Side-chain replacements in a minibinder against an Isoptericola histidine kinase

Target, a histidine kinase from Isoptericola (possibly a single domain of it): MTTVPDDETLAKVLSRGDQASVGEFRVTVATDEWWWSDVVYEMHGFAPGEVVPTSDLVLAHSHPDDRQHAQAVLDEARCSEEPFAMIHRIVDAQGEGHVVATVGRGRCDDDGTVTEVTGYLLDLTTSVRHLASEEANASIQAAARSRRDIEQAKGVLMMVLGVDDDGAFQILRRLSNDTNTPLRVLAGWLMTSAREAETPSRDAVLAFLRGLEEHGAVESR

Starting binder: MISIYSFFSKEILKEILTGLEKFRETAKKFLEDDDDDDEDLEKLLEALEEIIELAKKIYNDYKDGNVDEDVVFEFIAKLADLNYYLN

Predicted starting complex, target first:
């Protein structure tokens, strides 16, 4: 028997990556109306809200070799709560190719009728090209340090702010998005600031976060 | 025929697997050649081995038509994690 992941679990499949690359979509089954988060617009080569998303647009942006299969997965999701996953290609409005991981599921109303499909997308293009590049070897030590720094920064936030592992990650992710700064860079800055404080504390972490705001890293609105 | 719970571009899956294997072999060589061996590199190598084994299983299962959905979700989750280590 297949256990259907809830929406929070599906979001976590992709949310541990760079949040600037994680998109969200919804499709209302009865009307075939789509909603896209800003990230999905950007993956397709549009400014947020520049077009009205439709099934025809989604298919037109699917790589020709992937189109029929991607269509079939989404059609099946309109009839089933079973979660789906794909790795597929899109071609954006400028003609650039992207490699995308998509997860999602159909959602039922109280009568058991699927009324909505929800899903999440992660753009893997840069990582796939990085793995294929002969120059990827120069960054192996950097990748190992990035992993360590991120995990340590999460630990600091967990202890200082009283959040769990997911909460700490979401704080870093939000800061990364708000400051337009890679999560690994923010983690490194937090750890450097914490080590330089004579008495690492809640106040030291809060001062660091406030410093980010004062330097204009959080500008939206 | 299409699996109703998963789809992979075979070309992209093969490209990802090949890239992961190259990255792993380079990490192994760096670990063996450098006396400044460190725990971070060993943990990265462990993560790469896990992702590679999942990719191989999916590649073989897809060919045989026996796709294990839990393996697919785990692979995508780990690949997403690797994504932010690499940018």
């Amino acid at each position: 028997m297949t256990t259907v992941p809830d929406d929070e679990t599906l979001a976590k499949v992709l949310s541990r990556g760079d949040q600037a690359s994680v998109g969200e979509f919804r499709v209302t089954v009865a009307t075939d109306e789509w909603w896209w988060s800003d990230v999905v617009y950007e993956m397709h080569g549009f400014a947020p809200g520049e077009v009205v998303p439709t099934s025809d647009l989604v298919l037109a942006h699917s790589h020709p070799d992937d189109r029929q299969h991607a269509q079939a997965v989404l059609d099946e999701a309109r009839c089933s709560e079973e979660p789906f996953a794909m790795i597929h290609r899109i071609v954006d409005a400028q003609g650039e190719g992207h490699v995308v991981a998509t997860v999602g599921r159909g959602r039922c109303d109280d009568d058991g009728t699927v009324t909505e499909v929800t899903g999440y997308l992660l753009d893997l293009t840069t990582s796939v090209r990085h793995l294929a590049s002969e120059e990827a070897n120069a960054s192996i030590q950097a990748a190992a340090r990035s992993r360590r720094d991120i995990e340590q920064a999460k630990g600091v936030l967990m202890m200082v702010l009283g959040v769990d592992d997911d909460g700490a990650f979401q704080i870093l992710r939000r800061l990364s998005n708000d400051t337009n700064t890679p999560l690994r860079v923010l983690a490194g800055w937090l750890m450097t600031s914490a080590r330089e404080a004579e008495t690492p504390s809640r106040d030291a972490v809060l001062a660091f976060l406030r410093g980010l705001e004062e330097h204009g890293a959080v500008e939206s609105r | 025929m299409i699996s109703i719970y998963s789809f992979f571009s075979k070309e992209i899956l093969k490209e990802i697997l090949t890239g992961l294997e190259k990255f792993r072999e380079t990490a192994k060589k760096f670990l063996e050649d450098d006396d400044d061996d460190d725990e971070d590199l060993e943990k990265l190598l462990e993560a790469l081995e896990e992702i590679i084994e999942l990719a191989k299983k999916i590649y073989n299962d897809y060919k045989d038509g026996n796709v294990d959905e839990d393996v697919v979700f785990e692979f995508i989750a780990k690949l997403a994690d690797l994504n932010y280590y690499l940018n």

All structures and binding outcomes described here were computed, and none was measured in an experiment.

Variant 1. Changing binder glycine 19 to alanine was predicted to make binding far weaker. In the binder's first helix, Gly19 had only grazed target Leu131, and with alanine no reliable complex could be modelled. That slight contact did not explain so large an effect in this sequence, and the starting design remained the running best.

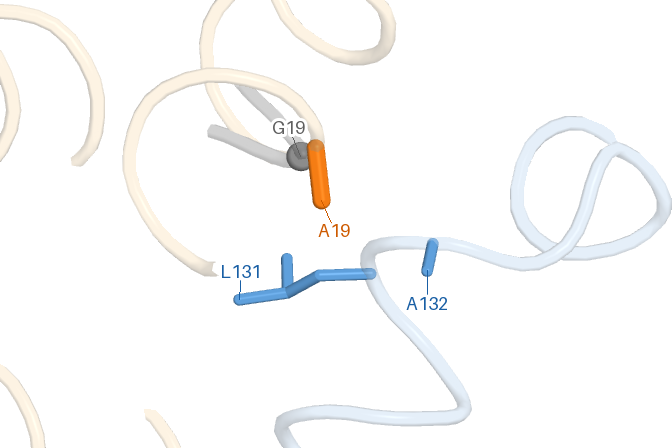
Glycine 19 (gray) to alanine (orange), overlaid on the earlier pose beside target Leu131 and Ala132 (blue). The close-ups each come from a single predicted structure, whose polar contacts are dashed; the description keeps to bonds found in a majority of the models.

Variant 2. Together, tyrosine 5 to arginine, isoleucine 16 to threonine, aspartate 38 to glutamate and leucine 79 to glycine were predicted to be highly detrimental to binding. Binder Tyr5, Ile16 and Leu79 had rested against target Glu82, Val128 and Leu124, respectively, while loop residue Asp38 hardly reached target Gln141. The variant had no dependable placement and was dropped. Lost hydrophobic packing was a plausible cause, though no single replacement could be blamed.

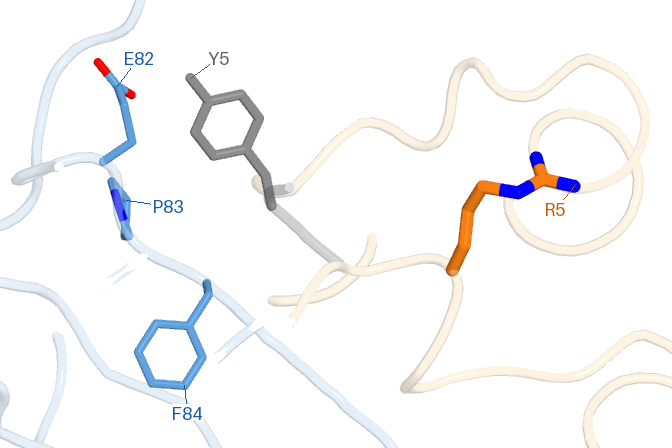
Tyrosine 5 to arginine, overlaid on the earlier pose near target Glu82, Pro83 and Phe84.

Variant 3. With isoleucine 12 to glutamate and alanine 80 to valine, the modelled interaction was strongly disfavored. Binder Ile12 had lain against target Arg89 and Val99, and binder Ala80 against target Leu14. No convincing complex emerged, and the pair was discarded. A carboxylate may have suited the nonpolar Val99 poorly, or the branched valine may have crowded Leu14.

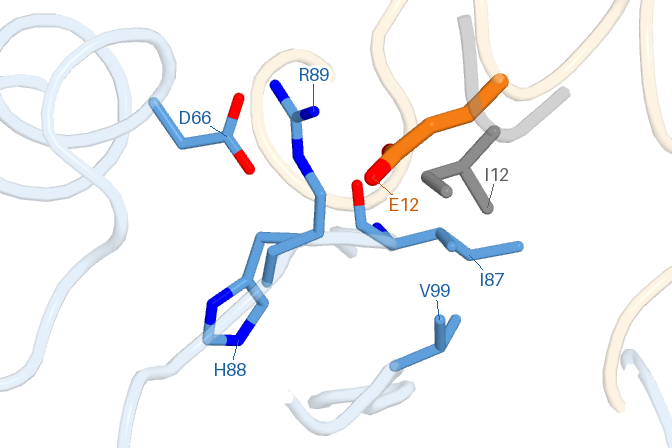
Isoleucine 12 to glutamate, overlaid on the earlier pose near target Ile87, Arg89 and Val99.

Variant 4. Applied to the running best, phenylalanine 7 to leucine strongly disfavored predicted binding. From the binder's strand, Phe7 had contacted target Asp66, His69, Met86 and His88 while forming backbone hydrogen bonds with target Ala85 and Ile87. The leucine variant could not be placed reliably and was rejected, suggesting that this site needed a broad, flat ring.

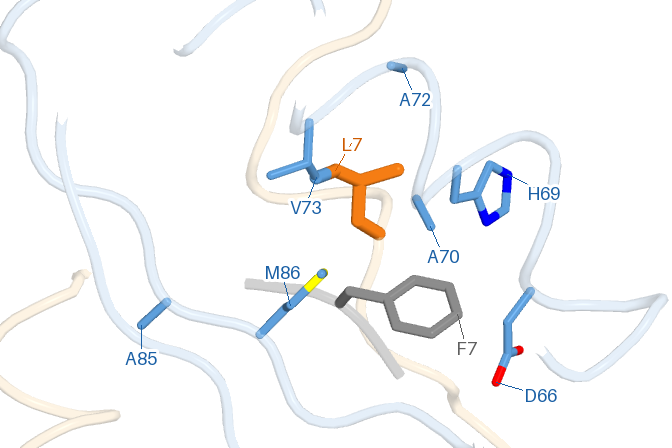
Phenylalanine 7 to leucine, with target Asp66, His69 and Met86.

Variant 5. The predicted outcome for glutamate 69 to tyrosine was a wash. In the binder's third helix, Glu69 had sat near the like charge of target Glu82, whereas tyrosine lay against target Pro83, Phe84 and Ala85. However, binder Phe73 lost its contacts with Pro83 and Ala85, so the new ring may have largely traded one set of contacts for another. Glutamate stayed.

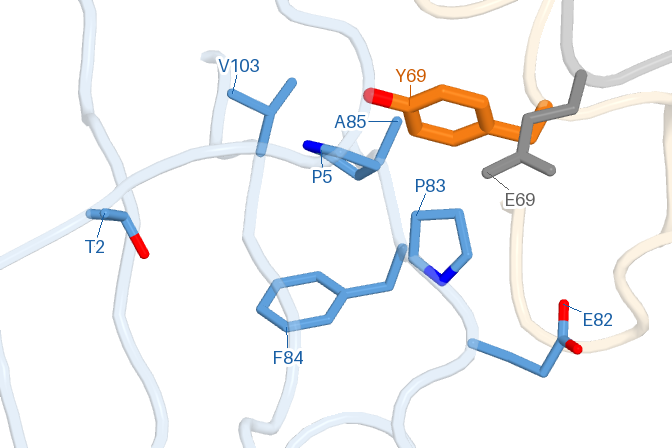
Glutamate 69 to tyrosine, with target Glu82, Pro83, Phe84 and Ala85.

Variant 6. The leucine 86 to tryptophan variant was expected to bind less strongly. At the end of the binder's third helix, Leu86 had fitted against target Ser127, His130 and Leu131. Tryptophan left the binder's placement uncertain, perhaps because its indole was too bulky for that stretch of target helix. Leucine was retained.

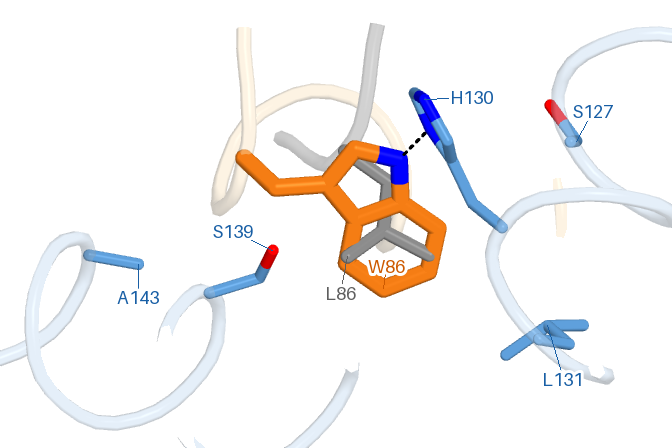
Leucine 86 to tryptophan, with target Ser127, His130 and Leu131.

Variant 7. Serine 6 to isoleucine was predicted to benefit binding and entered the running best. Both residues only brushed target Ala85, and binder Ala77 lost contact with target Val13, so the contacts did not explain the gain. Isoleucine's preference for extended backbones may have steadied the binder strand in which it sat.

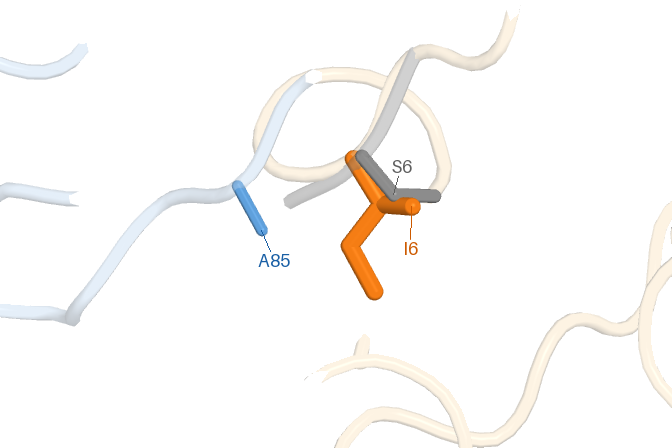
Serine 6 to isoleucine, beside target Ala85.

Variant 8. With phenylalanine 7 to tyrosine, the modelled interaction was favored, and the replacement was kept. Binder Tyr7 preserved the packing against target Asp66, His69 and His88 and the backbone pairing, while adding a hydrogen bond to Asp66. Set beside the leucine result, this suggested a site that rewarded an aromatic ring, especially one with a polar tip.

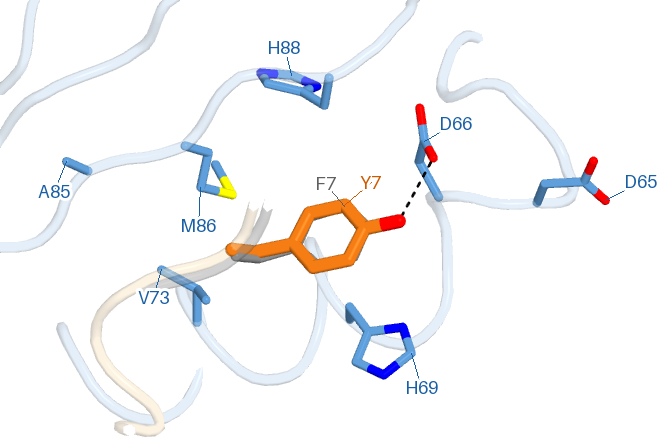
Phenylalanine 7 to tyrosine, with target Asp66, His69 and His88.

Variant 9. Applied together, glycine 19 to phenylalanine and alanine 27 to arginine sharply reduced predicted binding. These small residues of the binder's first helix had faced target Leu131 and Ile140, respectively. The variant gave no trustworthy complex and was set aside. Either large side chain could have crowded the opposing surface, and arginine also brought charge to a nonpolar contact.

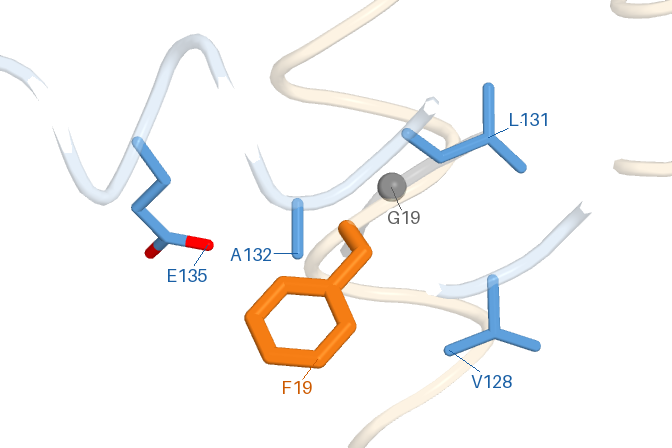
Glycine 19 to phenylalanine, with target Val128, Leu131 and Ala132.

Variant 10. The computed outcome for aspartate 81 to tyrosine was a loss. From the binder's third helix, Asp81 had formed a salt bridge with target Arg16. Tyrosine still touched that arginine but could not pair with its charge, and the binder's first helix lost contacts with target Asn137, Ser139 and Ile140. The missing bridge probably contributed, and aspartate stayed.

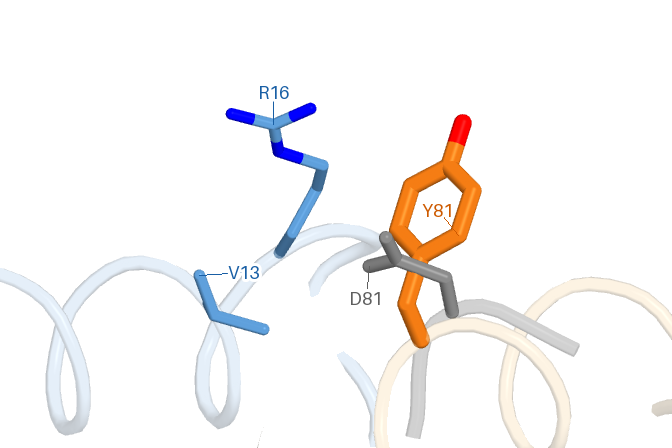
Aspartate 81 to tyrosine, with target Val13 and Arg16.

Variant 11. The lysine 43 to glycine variant was predicted to bind about as strongly as the running best and was not adopted. In the binder's second helix, Lys43 had leaned on target Arg147, whereas glycine hydrogen-bonded to it through the backbone. Contact between two positive side chains may have been worth little, or the new bond may have compensated.

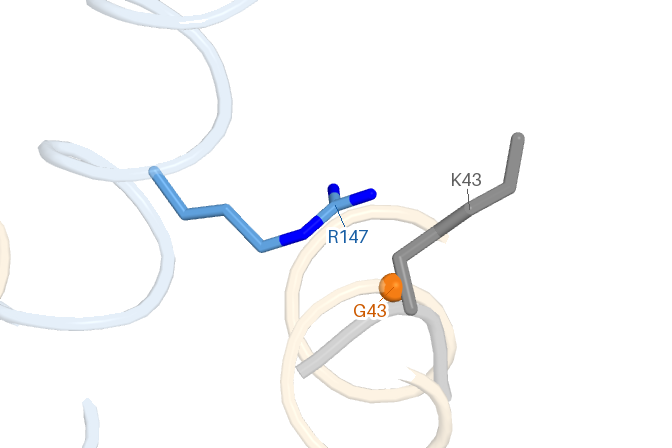
Lysine 43 to glycine, beside target Arg147.

Variant 12. Combining tyrosine 5 to phenylalanine, isoleucine 12 to alanine, glycine 19 to alanine and aspartate 34 to asparagine was modelled as beneficial, and all four were carried forward. Binder Phe5 kept its loop's packing against target Glu76, Ser80, Glu82 and Phe84, without the hydrogen bond to Ser80. In the binder's first helix, Ala12 retained target Arg89 but released target Val99, which binder Ile16 picked up. Binder Ala19 met target Val128 and Leu131, and Asn34 made no lasting contact. Since Ala19 alone had fared badly, its new surroundings may have let the helix settle differently, but no replacement could be credited individually.

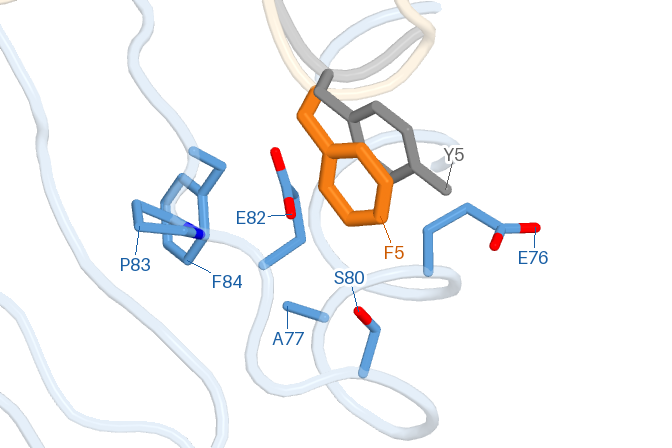
Tyrosine 5 to phenylalanine, with target Glu76, Ser80, Glu82 and Phe84.

Variant 13. With glutamate 69 to lysine, the predicted interaction was favored, giving a new running best. Reversing the binder's charge turned a likely repulsion from target Glu82 into a salt bridge. Because uncharged tyrosine had brought no net gain here, the benefit probably depended on creating an attraction.

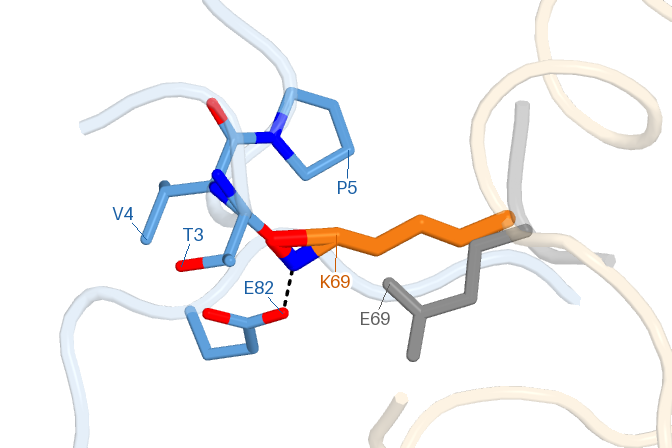
Glutamate 69 to lysine, with target Val4, Pro5 and Glu82.

Variant 14. Applied to the running best, phenylalanine 8 to valine and phenylalanine 23 to glycine favored predicted binding, and both were kept. Binder Val8 still rested on target Ile87, while Gly23 gave up most of the contact with target Leu131 and Ile140. Binder Ile6, Ala12 and Leu44 gained contacts with target Ala85, Ile87 and Ile140, respectively. Removing bulk may have let neighboring residues sit closer, although the two replacements were not tested separately.

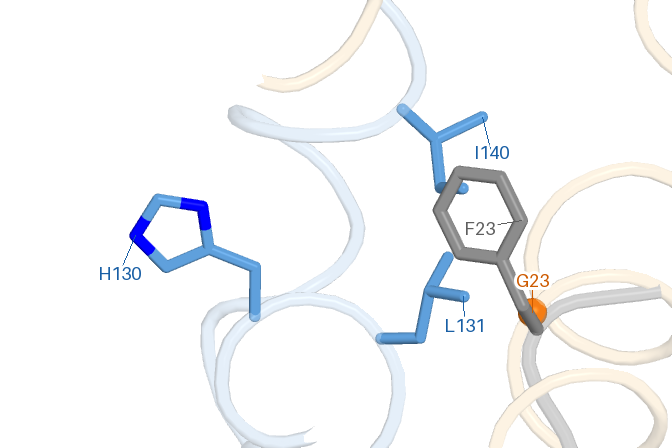
Phenylalanine 23 to glycine, with target His130, Leu131 and Ile140.

Variant 15. The predicted outcome for aspartate 40 to asparagine was essentially a tie, so aspartate stayed. From the binder's second helix, asparagine maintained contact with target Ala144 and Arg148 but lost the salt bridge to Arg148. That bridge apparently mattered little, as can happen when water competes for charged groups.

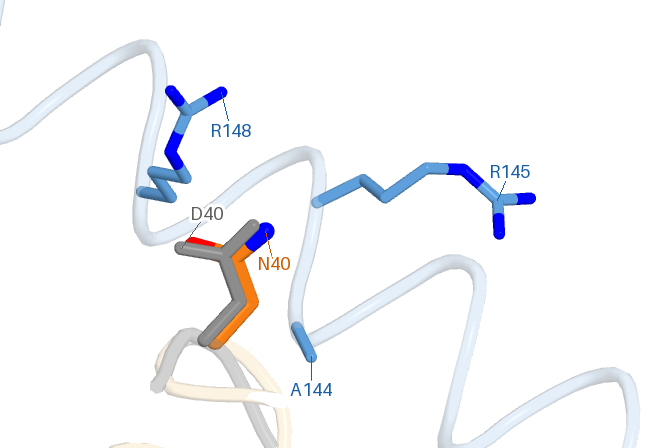
Aspartate 40 to asparagine, with target Ala144 and Arg148.

Variant 16. The variant combining alanine 77 to glycine, leucine 79 to histidine, tyrosine 84 to glutamate and tyrosine 85 to glycine was predicted to bind far less strongly. Binder Ala77 and Leu79 had contacted target Val13 and Leu124. Binder Tyr84 had lain against target Phe169 and Leu183, and Tyr85 against target Ala143, Arg147 and Ile150, with hydrogen bonds to the target's Ser15 backbone and Glu151, respectively. No credible complex remained, and the variant was dropped. The replacements probably stripped packing from the third helix, and the glycines may also have loosened it.

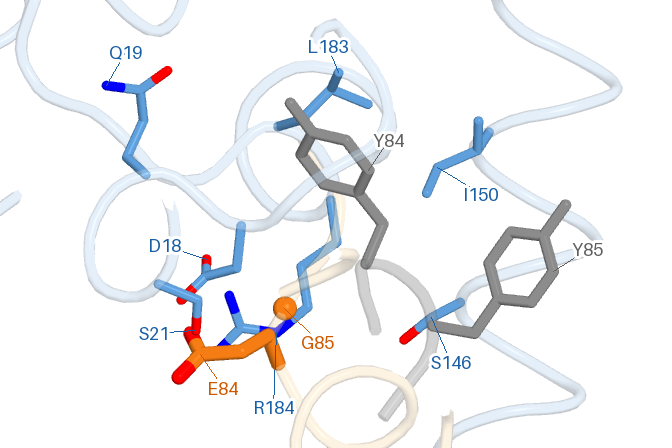
Tyrosine 84 to glutamate and tyrosine 85 to glycine, overlaid on the earlier pose near target Ile150, Leu183 and Arg184.

The best design overall was variant 14, predicted to bind far better than the start: MISIFIYVSKEALKEILTALEKGRETAKKFLEDNDDDDEDLEKLLEALEEIIELAKKIYNDYKDGNVDKDVVFEFIAKLADLNYYLN

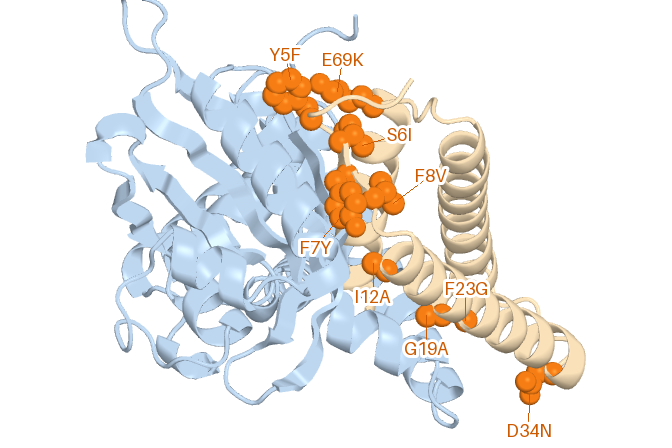
The final complex, with the target pale blue, the binder pale orange and side chains that differ from the start as orange spheres.

The predictions favored a binder whose backbone paired with target Ala85 and Ile87, supported by an aromatic residue at binder position 5, branched hydrophobic residues at 6 and 8, and tyrosine at 7 reaching target Asp66. They also favored a positive charge at binder position 69 opposite target Glu82, and aspartate over tyrosine at 81 near target Arg16. Small residues at binder positions 12, 19 and 23 suited the final design, but arrived only in combinations. The binder's third helix supplied a broad hydrophobic face through Phe73, Ile76, Leu79, Tyr84, Tyr85 and Leu86.

The predictions argued against leucine at binder position 7, tryptophan at 86, and alanine at 19 alone in the starting sequence. They also disfavored combinations that added bulk at 19 and 27, paired glutamate at 12 with valine at 80, or put glycine and polar residues on the binder's hydrophobic faces.